# An antibody Fv against an Acidovorax DUF7716 protein

The target, a DUF7716 domain-containing protein from an unclassified Acidovorax: MKNTVTFKQAIEDIEENEGWLYCNTTEKPDENSAAFFYKADLELSPAEEKETRDEFKKSGFQPYLTKEDIEDVIFNLEEQVENPTFNEKLKAIRYFHENDAFIEMDK

The starting Fv: VH: EVQLVESGGGLVQPGGSLRLSCAASGFDVSDYSMHWVRQAPGKGLEWVAYIFALISKTYYADSVKGRFTISADTSKNTAYLQMNSLRAEDTAVYYCARRVLSNGGWGLAYWGQGTLVTVSS VL: DIQMTQSPSSLSASVGDRVTITCRASQSIGNDLAWYQQKPGKAPKLLIYSASSLQSGVPSRFSGSRSGTDFTLTISSLQPEDFATYYCQQYKNRLLTFGQGTKVEIK

Predicted complex (target, then binder):
Amino acid sequence: MKNTVTFKQAIEDIEENEGWLYCNTTEKPDENSAAFFYKADLELSPAEEKETRDEFKKSGFQPYLTKEDIEDVIFNLEEQVENPTFNEKLKAIRYFHENDAFIEMDK
Amino acid sequence: EVQLVESGGGLVQPGGSLRLSCAASGFDVSDYSMHWVRQAPGKGLEWVAYIFALISKTYYADSVKGRFTISADTSKNTAYLQMNSLRAEDTAVYYCARRVLSNGGWGLAYWGQGTLVTVSS
Amino acid sequence: DIQMTQSPSSLSASVGDRVTITCRASQSIGNDLAWYQQKPGKAPKLLIYSASSLQSGVPSRFSGSRSGTDFTLTISSLQPEDFATYYCQQYKNRLLTFGQGTKVEIK
Repeated sequence: MKNTVTFKQAIEDIEENEGWLYCNTTEKPDENSAAFFYKADLELSPAEEKETRDEFKKSGFQPYLTKEDIEDVIFNLEEQVENPTFNEKLKAIRYFHENDAFIEMDK
Repeated sequence: EVQLVESGGGLVQPGGSLRLSCAASGFDVSDYSMHWVRQAPGKGLEWVAYIFALISKTYYADSVKGRFTISADTSKNTAYLQMNSLRAEDTAVYYCARRVLSNGGWGLAYWGQGTLVTVSS
Repeated sequence: DIQMTQSPSSLSASVGDRVTITCRASQSIGNDLAWYQQKPGKAPKLLIYSASSLQSGVPSRFSGSRSGTDFTLTISSLQPEDFATYYCQQYKNRLLTFGQGTKVEIK
């Protein structure tokens, strides 16, 4: 298994990452949840790629959101809240995952 | 390097069924949403459906909901559009497409050549 | 659904003209808008994403801008290869929608 980071660190480093964010939780990640990004390796066959992703699942990791979805969420939040805190980002990211919609912050 | 190739179009009678395929190369379909967009003869573009293959998450335009099913086989790096209960207004060129690589949403940067579906008696 | 109202439906112009095409969104979509060019018998070609970001390989005479829910595609000096139909497309939510198209014809 590749090294994991915290969910908070994964989000803070979003520009450095590609692919799907995997998390060690089935429902609501928090800032300390173990996480990593994975993008498919084009040098692997489709069968090898499936085996790789199955190993993540066996290790307790689930695909959560793509980099692009997380960036879209943060962009939307920044249109509503100047300099959002990590907790505001986390709330918006969870909301998007649970509802397939962007959160509306109280205004 | 990114290529999308549609196949499976043809002539079909109203009420019939047809399955379109979109074979991808240069990327893995599990990493990106895959889209179908259609264009009736002489008309504009209409988004049809999308899938995130890895999590089997799908969305459909209201005009096709309940009749069309989008799916993917990641082992073949291919997306599919199963079209049932076809109507004359489904006559169109069907394109598959994928989003842009850089930051920002579902601008569709990669398109196949299209495959024609004609629904006629 | 987010509706995209594109205008004009067609225009006639000469080589060298400055051409502007507009789209209005029925609600706020931030910068989640793309512009496409389509020539007869061909797939659409992405020109601009994120309202104003130029896709790789697209000539600098193309530009995009936003004011609120109004979006503009500008061709600063029309070339012979620019006679085509242009579409805007929003991607703020999962139900992507296109404008009706603007046909740019030789005068």

The site combined strand residues, including Trp20 and Pro63, with helices bearing Arg53, Asp69, Asp72 and Phe75, and a loop from Asp100 to Glu104. Binder residues are marked VH or VL and numbered sequentially along each chain, rather than by an antibody scheme. Unmarked residues belong to the target.

Every structure and binding effect here was computed, and none was measured. Each round was compared with the working design, the best found up to that point.

## The heavy-chain loops

Round 1 changed VH aspartate 31 to serine, and the binder was predicted to underperform the working design. The aspartate had formed a salt bridge with Arg53 and a hydrogen bond to the Ala40 backbone. Serine, short and neutral, only grazed Trp20 and Thr66, and VH Asp28 also left Ala40. Losing the charge pair probably mattered, and the edit was dropped.

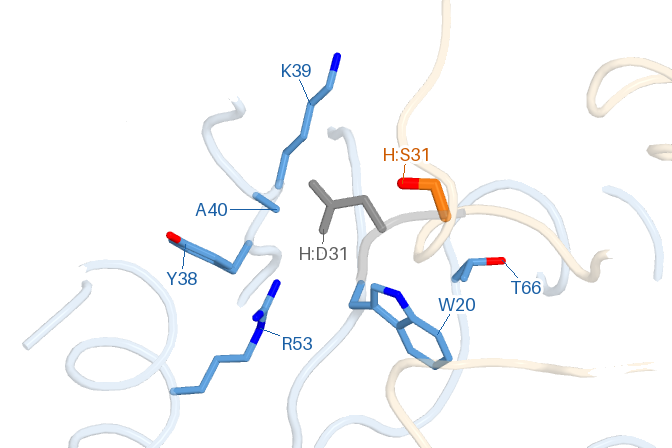
VH aspartate 31 to serine near Trp20, Ala40 and Arg53, with the old side chain gray, the new one orange and target residues blue. Each close-up shows one of several predicted models, with close polar atoms joined by dashes; the text follows the consensus of the predictions, so the two can differ.

Round 2 evaluated VH phenylalanine 52 to arginine, which was predicted to bind more strongly. Phenylalanine had packed on Trp20. Arginine kept that contact and added a salt bridge to Asp69, while VL Ser50 gained a hydrogen bond to Glu79. Arginine can lie against an aromatic ring while offering its charge to an acid, which plausibly suited this spot. The edit entered the working design.

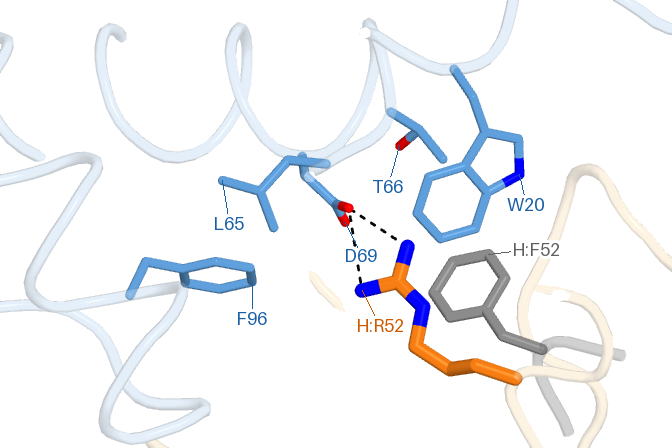
VH phenylalanine 52 to arginine, with Trp20 and Asp69.

In round 3, VH aspartate 31 to glutamate together with VH tyrosine 59 to asparagine seemed to diminish predicted affinity. Glutamate kept the bond to Ala40 but missed Arg53. Asparagine lost the tyrosine's packing and hydrogen bond with Asp100, although VH Tyr50 picked up a bond there. Other contacts shifted too, so neither edit could be blamed alone. Both were dropped.

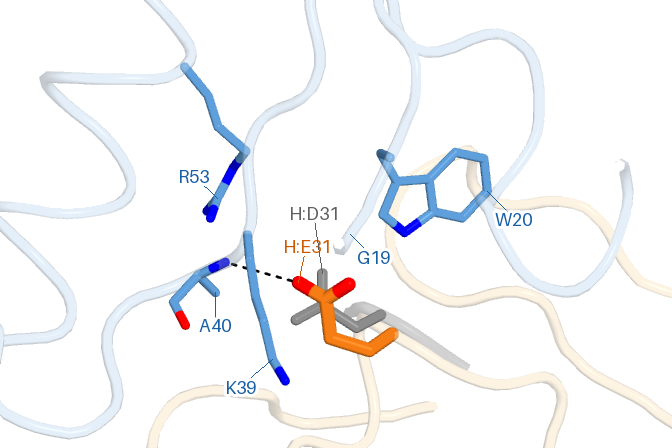
VH aspartate 31 to glutamate, with Ala40 and Arg53.

Round 4 paired VH serine 30 to aspartate with VH asparagine 103 to arginine, which appeared to leave computed affinity higher. VH Asp30 retained the serine's backbone hydrogen bond to Trp20 and formed a salt bridge with Arg53. VH Arg103, like the asparagine, packed on Phe75 and bonded to Asp72 through its backbone. The new charge pair offered a possible explanation, but the edits were not tested apart. Both were kept.

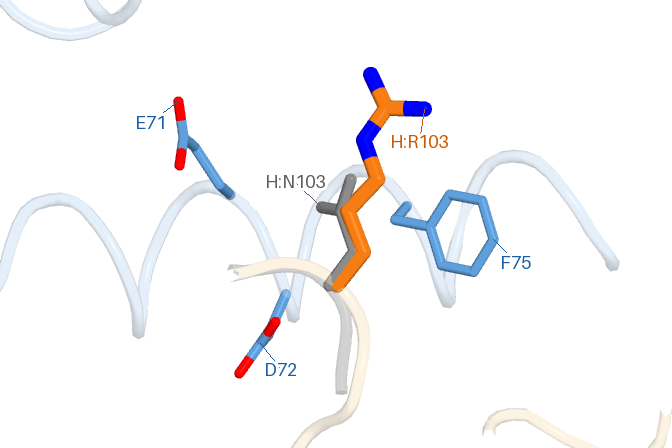
VH asparagine 103 to arginine, with Glu71, Asp72 and Phe75.

## CDR-H3 and CDR-L2

Round 5 considered VH leucine 101 to phenylalanine with VL serine 53 to glutamate, a pair predicted to leave binding about the same. Both leucine and phenylalanine merely brushed Glu68. The serine had been at the fringe of Phe75, and glutamate found no steady partner. The working design stood.

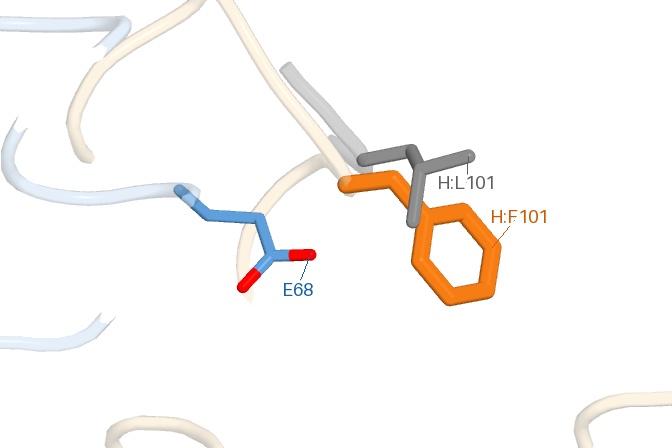
VH leucine 101 to phenylalanine beside Glu68.

With only VH leucine 101 to phenylalanine in place, the round 6 binder appeared to match the working design in predicted binding. The ring again hardly reached Glu68, and as in round 5, VH Asp31 gained a hydrogen bond to Trp20. Extra hydrophobic bulk apparently had little to cover here, and it was not kept.

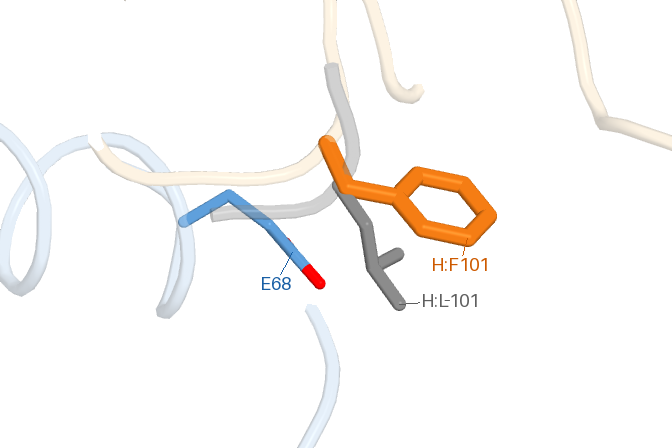
VH leucine 101 to phenylalanine as a single edit, with Glu68.

Round 7 evaluated VH alanine 109 to glycine, and this binder was expected to bind about as strongly as the working design. Neither residue contacted the target steadily, and a regained hydrogen bond from VL Ser50 to Glu79 brought no clear benefit. Alanine stayed.

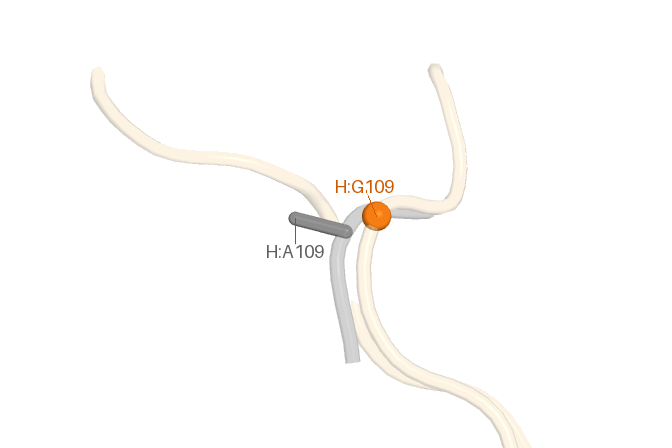
VH alanine 109 to glycine, with no target residue near enough to draw.

## The light-chain loops and CDR-H1

In round 8, VL arginine 94 to alanine seemed to enhance predicted affinity. The arginine had paired with Asp100 in the starting design, but by now offered only packing and a backbone-to-backbone hydrogen bond there. Alanine kept the backbone bond. Elsewhere, VH Asp31 replaced VH Asp30 in bonding to Trp20. The contacts did not clearly explain the gain, though a long, charged side chain without a steady salt bridge may have been costly to hold. The edit was carried forward.

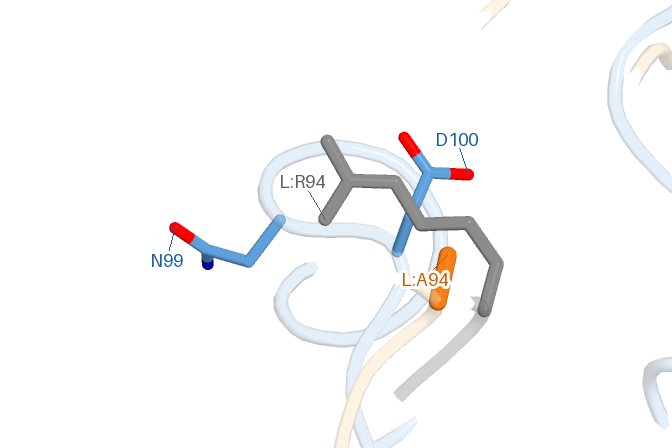
VL arginine 94 to alanine, with Asn99 and Asp100.

Round 9 changed VH aspartate 31 to glutamine, which appeared to leave modelled affinity where it was. Glutamine gave up the hydrogen bond to Trp20 and made only glancing contacts, but VH Asp30 recovered its own bond to Trp20 and VH Tyr32 packed on Glu68. Unlike in rounds 1 and 3, VH Asp31 had no salt bridge to lose, which may explain the tolerance. The edit was not kept.

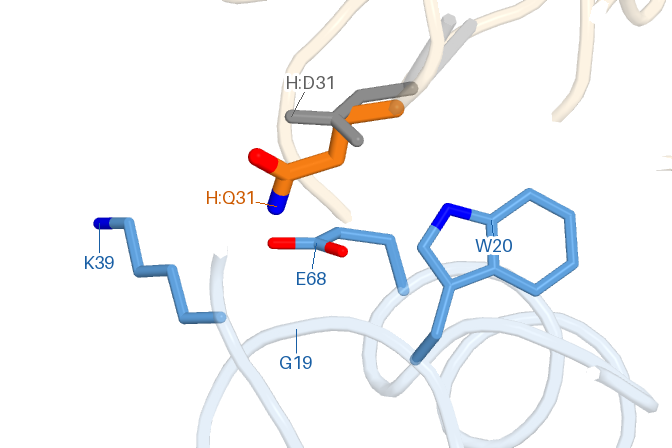
VH aspartate 31 to glutamine, with Gly19, Trp20 and Glu68.

Round 10 considered VL serine 28 to lysine with VL tyrosine 91 to proline, which together were predicted to worsen binding greatly. Lysine lost the serine's hydrogen bond to Glu104 and scarcely reached that acid, despite their opposite charges. Proline lost the tyrosine's packing on Phe102. VH Gly105 and VH Trp106 also let go of Asp72 and Ala101, respectively. Proline may have distorted the loop, but its share of the damage was not isolated. Both edits were dropped.

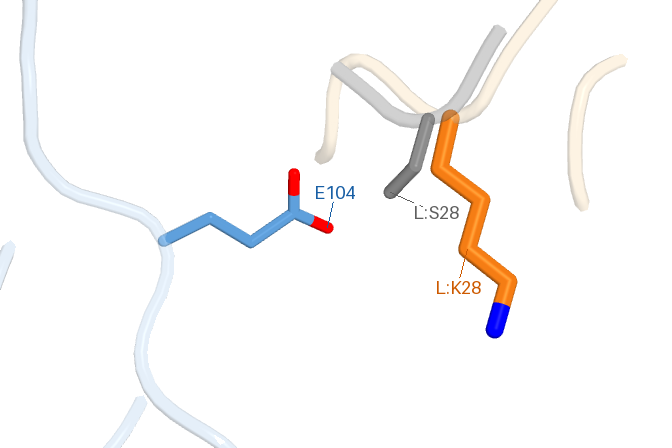
VL serine 28 to lysine beside Glu104.

## CDR-H2 and the tip of CDR-H3

With VH leucine 54 to glutamate in place, the round 11 binder was predicted to underperform the working design. Leucine had packed on Trp20, Arg53 and Pro63. Glutamate still touched Trp20 and Pro63, and added a hydrogen bond to Tyr22 and salt bridges to the target's Arg53 and Lys57. These gains probably failed to repay the cost of stripping water from a carboxylate in a largely nonpolar patch. Leucine stayed.

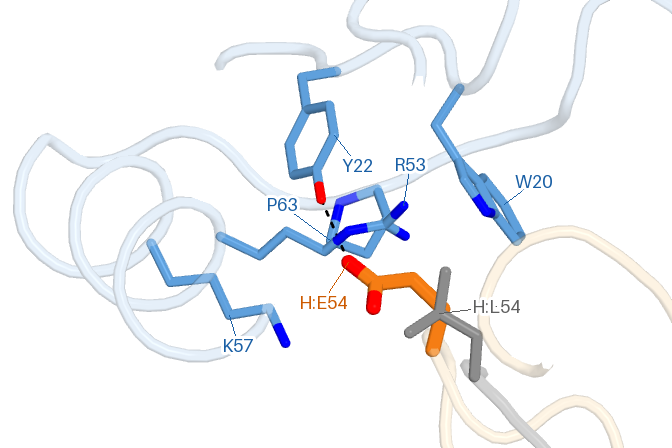
VH leucine 54 to glutamate, with Trp20, Tyr22, Arg53, Lys57 and Pro63 of the target.

Round 12 evaluated VH glycine 105 to serine, and the computed binding was far weaker. Glycine's backbone had hydrogen-bonded to Asp72. Serine lost that bond, and neighboring VH Trp106 came off Ala101. The loop likely needed glycine's small size or its freedom of backbone angle, so the working design was unchanged.

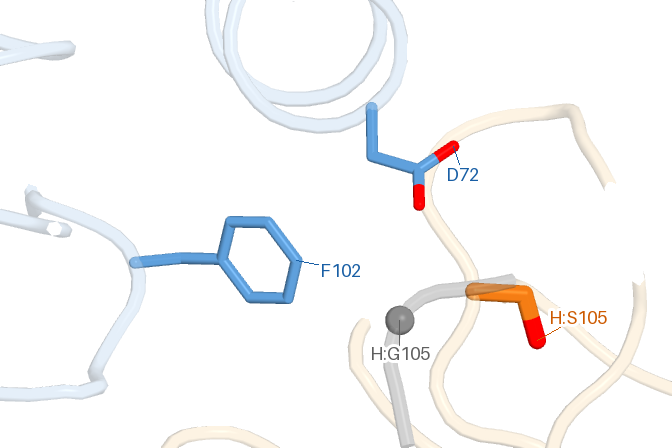
VH glycine 105 to serine, with Asp72 and Phe102.

In round 13, VH leucine 54 to aspartate seemed to diminish predicted affinity sharply. Aspartate touched Trp20 and formed a salt bridge with Arg53, as did VH Asp30, but the packing on Pro63 was gone. Being shorter than glutamate, it brought charge with even less nonpolar surface, which could explain the larger loss. It too was dropped.

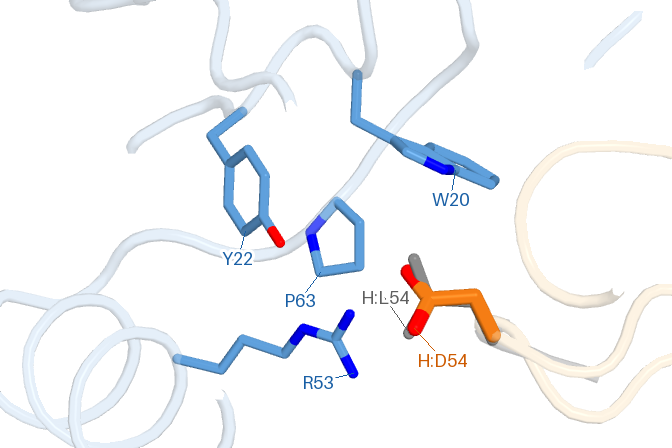
VH leucine 54 to aspartate, with Trp20, Arg53 and Pro63.

Round 14 combined VH isoleucine 55 to leucine with VH arginine 103 to isoleucine, which appeared to leave predicted affinity higher. VH Leu55 stayed on Trp20 but gave up Pro63. VH Ile103 stayed on Phe75 but lacked the arginine's backbone bond to Asp72. A nonpolar side chain may have suited Phe75 better, yet the contacts showed no obvious gain and neither edit was isolated. Both joined the working design.

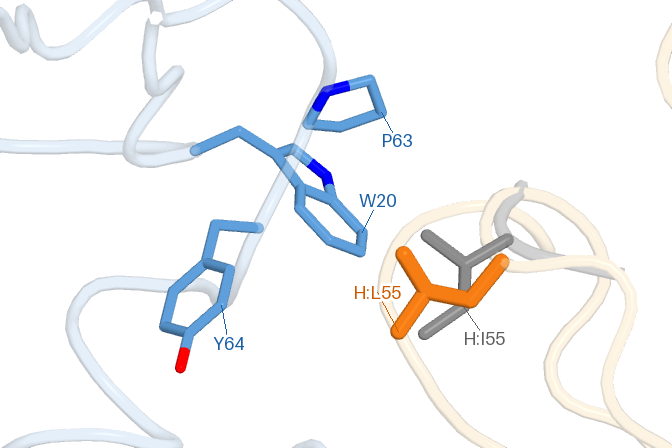
VH isoleucine 55 to leucine, with Trp20, Pro63 and Tyr64.

## Contacts at Phe102, Asp72 and Trp20

Round 15 considered VL lysine 92 to methionine, predicted to leave binding essentially alone. Methionine preserved the backbone-to-backbone bond with Phe102, and traded the lysine's side-chain bond to that backbone for packing on Glu104. The main chain may have mattered more than the side chain here. Lysine stayed.

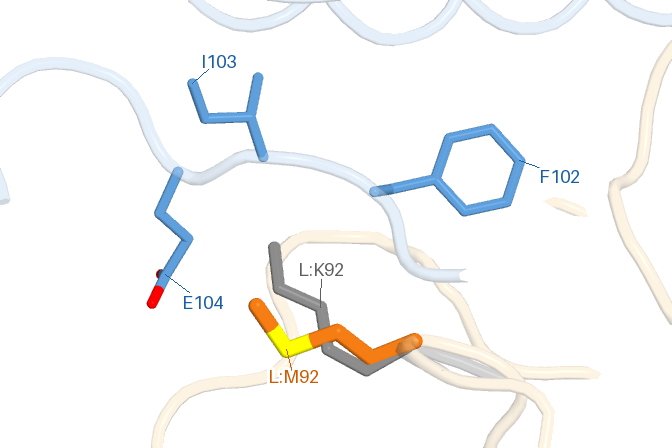
VL lysine 92 to methionine, with Phe102, Ile103 and Glu104.

With VH glycine 104 to arginine in place, the round 16 binder was expected to fall short of the working design. Glycine's backbone bond to Asp72 disappeared, and arginine formed no salt bridge in return, although the VH Ile103 backbone took up a bond to Asp72. Close backbone approach apparently counted for more than complementary charge. The edit was dropped.

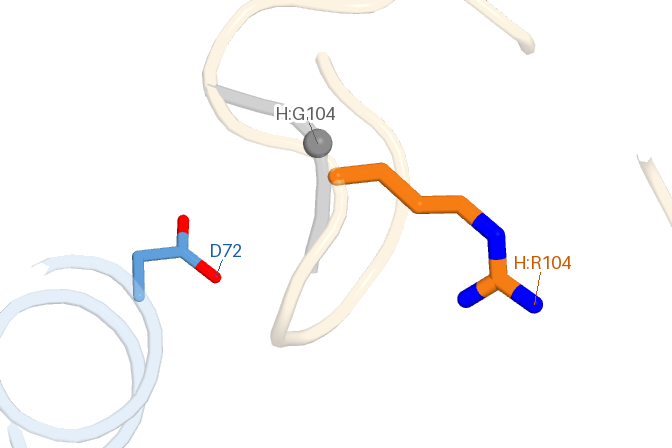
VH glycine 104 to arginine beside Asp72.

Round 17 evaluated VH arginine 52 to tryptophan, which was predicted to bind far more weakly. Arginine had engaged both Trp20 and Asp69, whereas the variant could not be placed reliably on the target, leaving its contacts unknown. Tryptophan cannot form a salt bridge and may also have been too bulky. Arginine stayed.

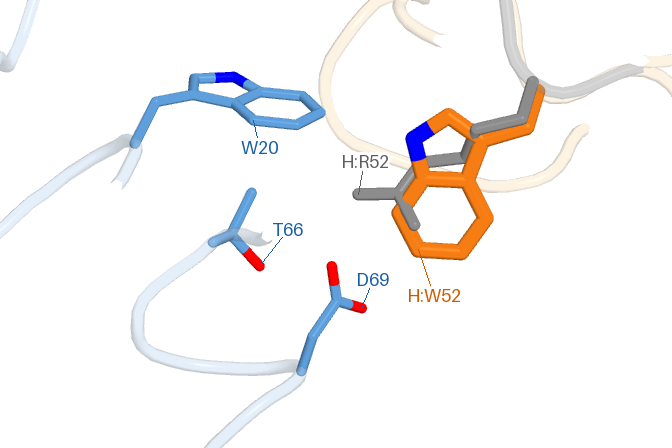
VH arginine 52 to tryptophan, laid onto the earlier design's pose, with Trp20, Thr66 and Asp69.

## The whole interface

The best design overall came from round 14: VH: EVQLVESGGGLVQPGGSLRLSCAASGFDVDDYSMHWVRQAPGKGLEWVAYIRALLSKTYYADSVKGRFTISADTSKNTAYLQMNSLRAEDTAVYYCARRVLSIGGWGLAYWGQGTLVTVSS VL: DIQMTQSPSSLSASVGDRVTITCRASQSIGNDLAWYQQKPGKAPKLLIYSASSLQSGVPSRFSGSRSGTDFTLTISSLQPEDFATYYCQQYKNALLTFGQGTKVEIK

It differed from the start by VH Asp30, VH Arg52, VH Leu55, VH Ile103 and VL Ala94. Its predicted binding was far better, and its interface was modelled with confidence.

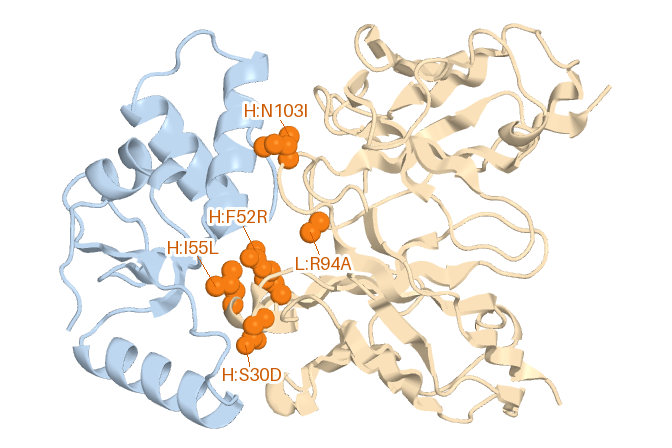
The final complex, with the target pale blue, the binder pale orange and side chains that differ from the start as orange spheres.

Around Trp20, the predictions favored arginine at VH 52, reaching Asp69, and nonpolar packing from VH 54 and VH 55. An acid in CDR-H1, finally VH Asp30, paired with Arg53. At Asp72 they favored glycines at VH 104 and VH 105, bonding through their backbones, while VH Arg99 bridged Asp69 and Asp72 and VH Ile103 covered Phe75.

Along the target's loop, the favored design held Asp100 with VH Lys57 and VH Tyr59, and covered Phe102 with the aromatic VH Trp106 and VL Tyr91, though none of these was tested alone. VL 92 and VL 94 contributed backbone bonds, with alanine preferred to arginine at VL 94.

The predictions argued against acids at VH 54, aromatics in place of VH Arg52, larger residues at the two glycines, and the pairing of VL Lys28 with VL Pro91. Matching a nearby charge was not enough when it cost nonpolar packing or a close backbone fit.